The target is a HIT family hydrolase from Bacillaceae.

Target sequence: MYQENCPYCNVNADEEQEIVLENETCYFIQKESEQQVLQGSGLIIPKLHKRDVFELSEQEWKDSRDLLLGAKKILDQKFAPDGYSVGWNTGRAGGQSIFHAHLHVIPRFKDEPLTGKGIRYWIKQKENKRK

Starting minibinder sequence: RRARRLARFRLYERGFSASAARSRDGRVFRRLIRRYARTSDPRRRRRLERQLRRLAARLLAAQ

All structures and binding outcomes described here are computed predictions, not measurements.

In the first step, the Y12W and A57R variant shows much poorer predicted binding than the starting design. Binder Tyr12, in helix 1, lies against target Val20, Leu21 and Ile74 and hydrogen-bonds to the Val20 backbone, while binder Ala57, in helix 4, grazes target Leu21, Glu22 and Leu67. The variant cannot be placed reliably on the target. Both new side chains are larger, so crowding is plausible, but either could be responsible. The starting sequence remains the working design.

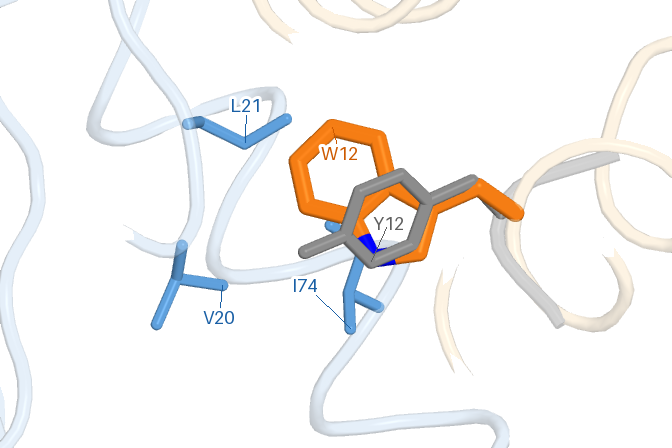
Y12W overlaid on the earlier pose near target Val20, Leu21 and Ile74, with the old side chain in gray, the new one in orange and target residues in blue. Only one of the repeated predictions is pictured each time, with dashes for its possible hydrogen bonds; a bond that most other predictions lack is treated as absent in the text.

With A56N and Q63L on the binder, predicted affinity falls far below that of the working design. Ala56, in helix 4, makes glancing contact with target Leu21, and the terminal Gln63 rests against target Lys73. No dependable binding mode emerges for the variant. A polar amide may be unwelcome beside the target's leucine, although its effect cannot be separated from that of Q63L. Neither mutation is kept.

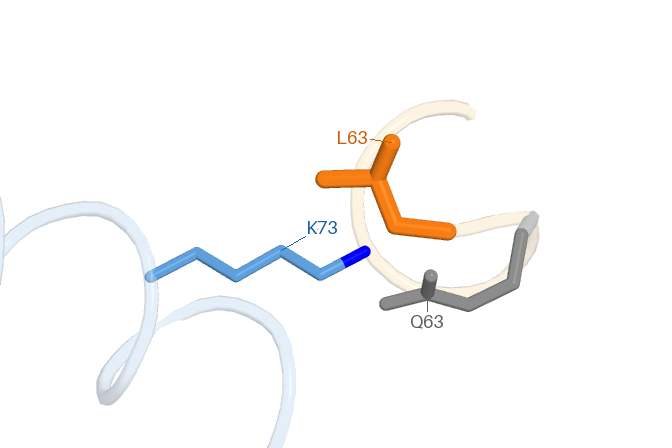
Q63L superimposed on the earlier pose, beside target Lys73.

The R5V and R53Q variant is predicted to engage the target far less strongly than the working design does. Binder Arg5, in helix 1, forms a salt bridge with target Glu18. Binder Arg53, in helix 4, lies along target Ile19 through Glu22 and pairs with that glutamate. Neither valine nor glutamine can supply a positive charge, which may explain why the variant finds no well-defined position. Both arginines stay.

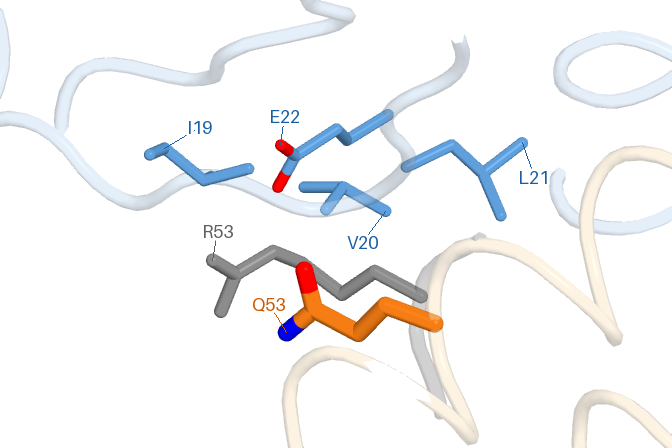
R53Q with target Ile19, Val20, Leu21 and Glu22.

The binder is next altered by L60R, and its modelled grip on the target is greatly loosened. Leu60, in helix 4, nestles among target Leu21, Gly70, Lys73 and Ile74, with a hydrogen bond from its backbone to Lys73. The variant's placement is uncertain, but a long, charged side chain probably fits badly in this largely nonpolar site bordered by a lysine. Leucine is retained.

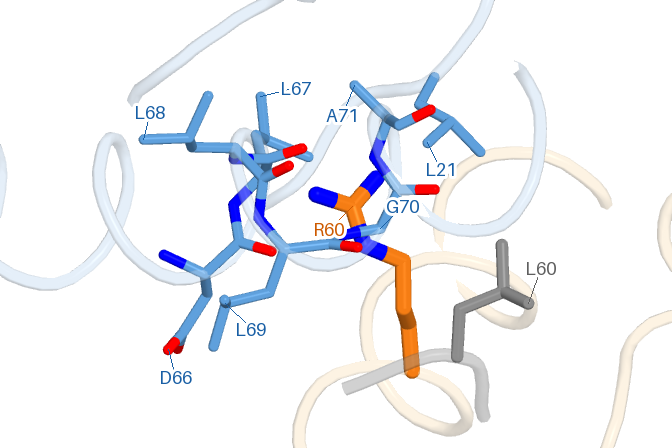
L60R overlaid on the earlier pose, with target Leu21 and Asp66 through Ala71.

The predicted outcome of R53A for engagement of the target is a large loss. Alanine still touches target Leu21 and makes a backbone-to-backbone hydrogen bond with Glu22, but it gives up the salt bridge and the contacts with Ile19 and Val20. Binder Arg50 now pairs with target Glu22, coming close to the like-charged target Lys47. A substitute salt bridge apparently cannot replace an arginine that also lies along the target strand, and the mutation is dropped.

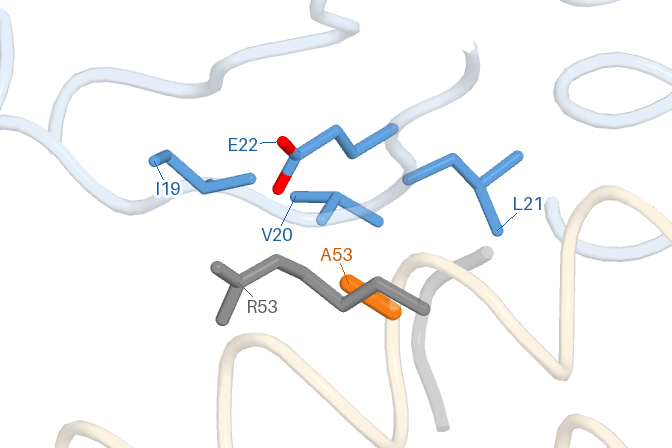
R53A beside the target strand from Ile19 to Glu22.

The Y12F variant shows essentially unchanged predicted binding. Phenylalanine keeps the ring contacts with target Val20, Leu21 and Ile74 but, having no hydroxyl, loses the hydrogen bond to the Val20 backbone. This suggests that the ring does most of the work. A hydrogen bond can contribute little overall when its partners must give up water to form it. With nothing gained, the working design keeps Tyr12.

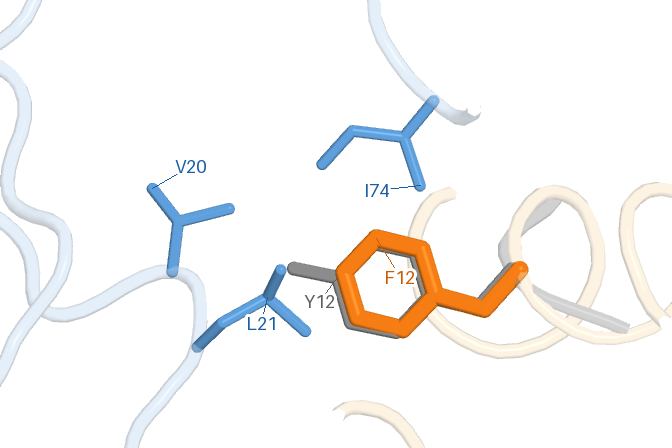
Y12F with target Val20, Leu21 and Ile74.

With R5K and R8I on the binder, computed affinity drops steeply relative to the working design. Arg5 and Arg8 sit about one turn apart on helix 1, and both touch target Glu18 and form salt bridges with it. Lysine preserves the charge with a shorter reach, whereas isoleucine removes it. Weaker pairing with Glu18 is a reasonable inference, though there is no trustworthy model of this complex and the two effects cannot be separated. The pair is discarded.

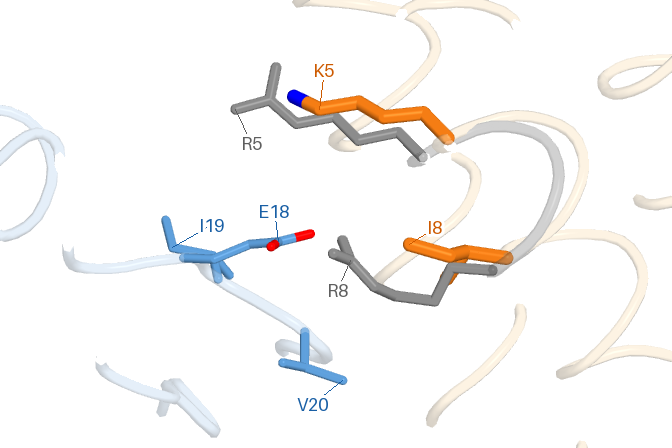
R5K and R8I near target Glu18, Ile19 and Val20.

The Y12K and A61N variant is expected to engage the target much less strongly than the working design does. Lysine puts a flexible, charged chain where the binder's ring covered target Val20, Leu21 and Ile74. Asparagine replaces a helix 4 alanine that only brushes target Asp66. No clear bound arrangement results. Loss of the ring is a possible cause, but the asparagine may also contribute, and neither mutation is carried forward.

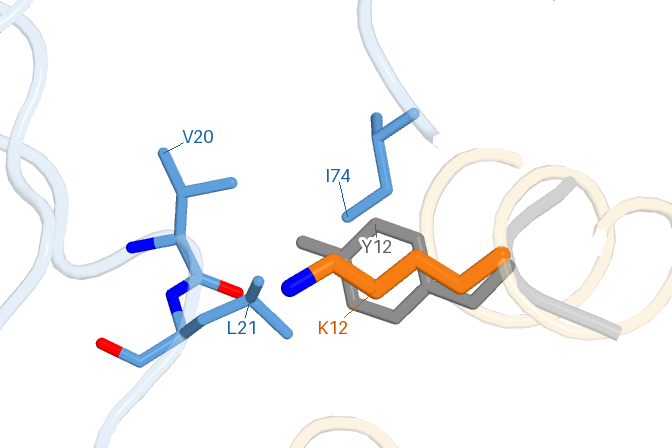
Y12K superimposed on the earlier pose, with target Val20, Leu21 and Ile74.

When the binder is altered by R8E and R53W, its predicted grip is severely loosened. Glutamate at position 8 would face target Glu18 with a like charge where there was a salt bridge. Tryptophan at position 53 offers ample surface to the target strand but no charge for Glu22. The variant has no reliable placement, so these explanations rest on the old contacts alone. The working design stands.

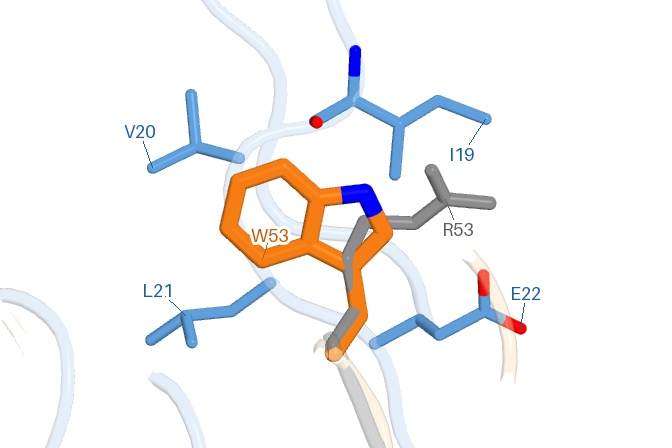
R53W overlaid on the earlier pose, alongside target Ile19 through Glu22.

The computed outcome of G15L for engagement of the target is an improvement. Gly15, in helix 1, offers only a hydrogen bond from its backbone to target Gln77. Leucine exchanges that bond for side-chain contact with target Ile74 and Gln77. Since binder Tyr12 and Leu60 already meet Ile74, the gain probably comes from extending an existing hydrophobic cluster. G15L enters the working design.

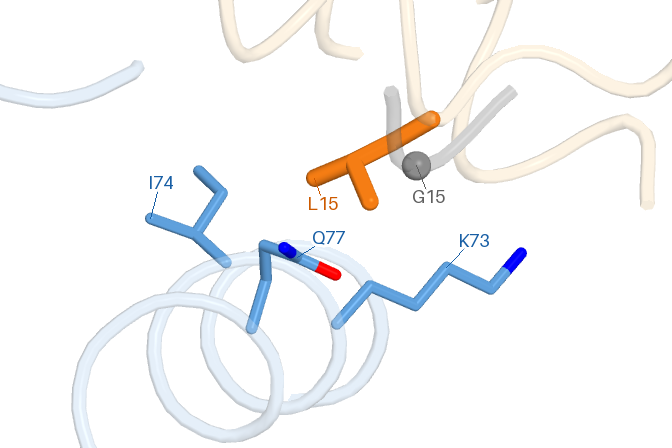
G15L with target Lys73, Ile74 and Gln77.

The R30A and A37P variant shows better predicted binding than this new working design. Both positions lie in binder helix 3, and neither makes persistent contact with the target before or after mutation. The contacts therefore do not explain the gain, nor can it be assigned to one mutation. Both are carried forward alongside G15L.

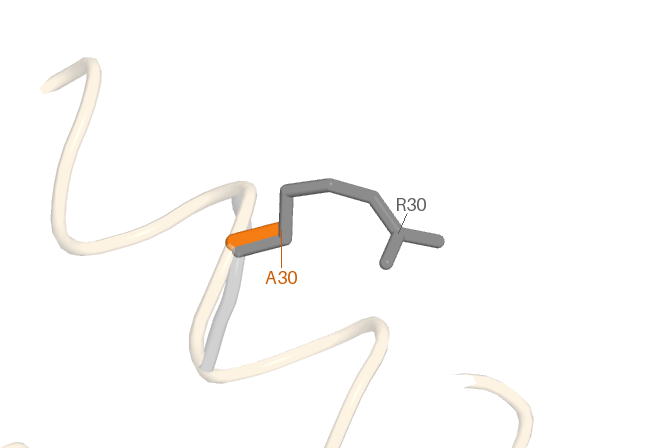
R30A on the binder, with no target residue near enough to be drawn.

With R5Y and R8A on the binder, predicted affinity decreases sharply relative to the working design. Tyr5 still leans on target Glu18, but Ala8 gives up the arginine's contacts with Glu18 and Val20, and neither position forms a salt bridge. Binder Tyr12 also loses its packing against target Val20. Elsewhere, binder Arg4 pairs with Glu18, and binder Arg50 and Ala61 gain contact with target Glu22 and Asp66, respectively. These adjustments seem a poor substitute for well-placed charges on helix 1, and the mutations are rejected.

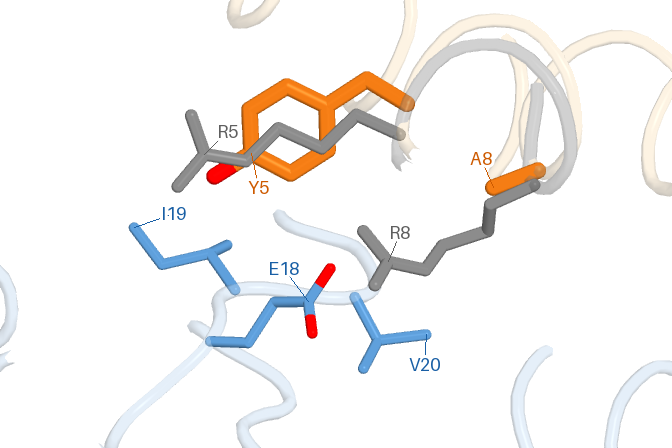
R5Y and R8A beside target Glu18, Ile19 and Val20.

The R53S variant is modelled as engaging the target far less strongly than the working design does. Where arginine contacts target Ile19, Leu21 and Glu22 and forms a salt bridge, the short serine only skims Leu21 and Glu22. Binder Arg1 gains a hydrogen bond to the backbone of target Glu15, while binder Arg5 loses its packing against target Glu18. As with alanine, the result points to a need for reach and charge at this position, and Arg53 stays.

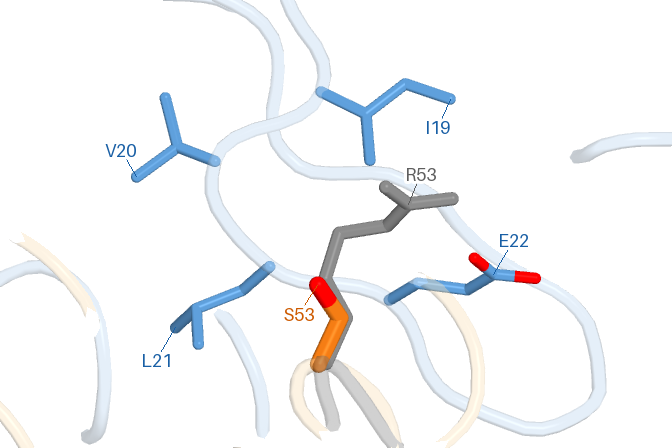
R53S with target Ile19, Val20, Leu21 and Glu22.

The binder is then altered by A61I, and its predicted grip on the target is tightened. In the working design, Ala61 has no lasting contact with the target, whereas isoleucine reaches Asp66 and Leu69 on the target helix. Binder Arg53 also gains contact with target Val20, while binder Tyr12 loses its packing there and binder Arg54 loses a salt bridge to target Glu22. The added nonpolar surface presumably outweighs those losses. A61I joins the working design.

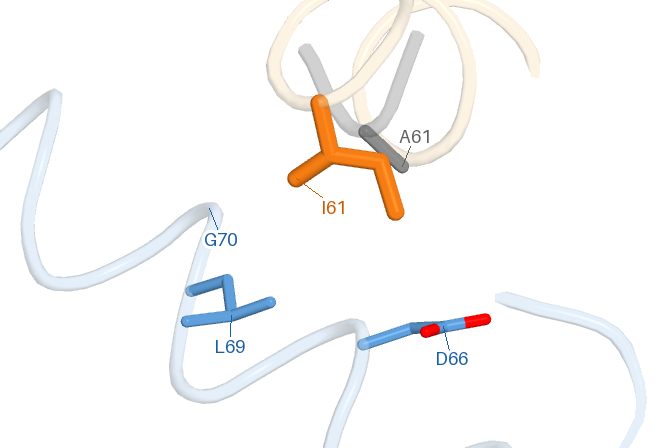
A61I with target Asp66, Leu69 and Gly70.

The predicted outcome of R50K for engagement of the target is no appreciable change. Arg50, in helix 4, has only marginal contact with target Glu22. Lysine forms a salt bridge with that residue but also sits near target Lys47, so attraction and repulsion may roughly cancel. The working design keeps Arg50.

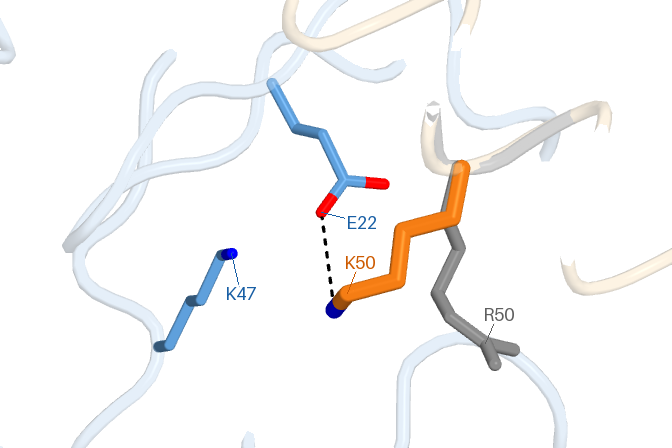
R50K near target Glu22 and Lys47.

In the next step, the Y12I and I61Y variant shows much poorer predicted binding. Ile12 retains contact with target Ile74 but loses Leu21 and the hydrogen bond to the Val20 backbone. Tyr61 touches target Asp66 but no longer Leu69. Since Y12F suggests that the hydrogen bond is dispensable, reduced hydrophobic contact at one or both positions is the likelier cause. Neither mutation is adopted.

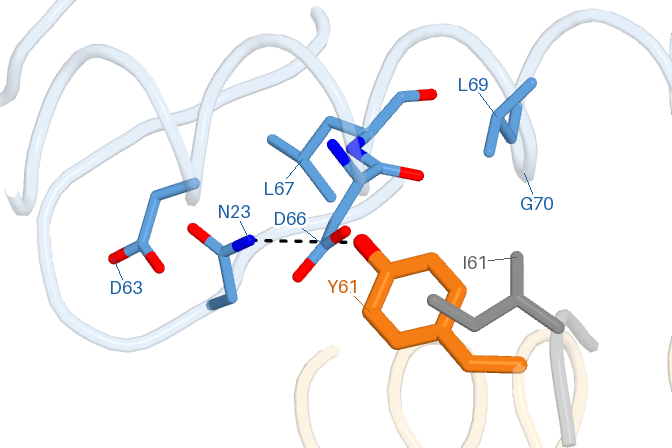
I61Y with target Asn23, Asp63, Asp66, Leu67, Leu69 and Gly70.

The best design overall carries G15L, R30A, A37P and A61I. It is predicted to bind far better than the starting design, and its interface is modelled with confidence.

Final minibinder sequence: RRARRLARFRLYERLFSASAARSRDGRVFARLIRRYPRTSDPRRRRRLERQLRRLAARLLIAQ

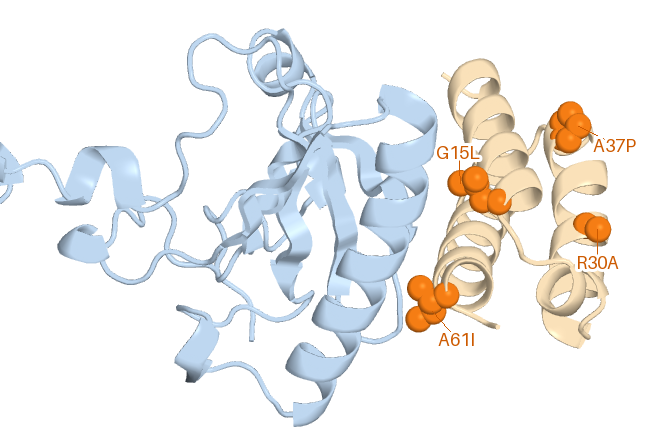
The whole final complex, with the target in pale blue, the binder in pale orange and side chains that differ from the start as orange spheres.

The predictions favor a binder that brings positive charge to the glutamates of the target's Glu18 to Glu22 strand and nonpolar side chains to the adjoining helix. Binder Arg5 and Arg8 pair with target Glu18, although they are only ever changed alongside another mutation, so their separate worth is unknown. The evidence is firmer for binder Arg53, whose long side chain follows the strand and pairs with target Glu22.

For the nonpolar surface, the predictions favor tyrosine or phenylalanine at binder position 12 and leucine at position 60, both against target Leu21 and Ile74. Aliphatic side chains in place of small residues extend this contact, with binder Leu15 meeting target Ile74 and Gln77 and binder Ile61 meeting target Asp66 and Leu69. Binder Leu11, against target Gln77 and Lys78, and binder Arg54, against target Glu22, complete the interface but are untested. Binder Ala30 and Pro37 are favored as a pair, for reasons the contacts do not reveal.

The clearest changes to avoid in the binder are a short, neutral side chain at position 53 and arginine at position 60. On the weaker evidence of paired mutations, the predictions also disfavor giving up the helix 1 arginines that meet Glu18, placing tryptophan, lysine or isoleucine at position 12, and enlarging Ala56 or Ala57. An extra salt bridge from position 50, close to target Lys47, brings no predicted benefit.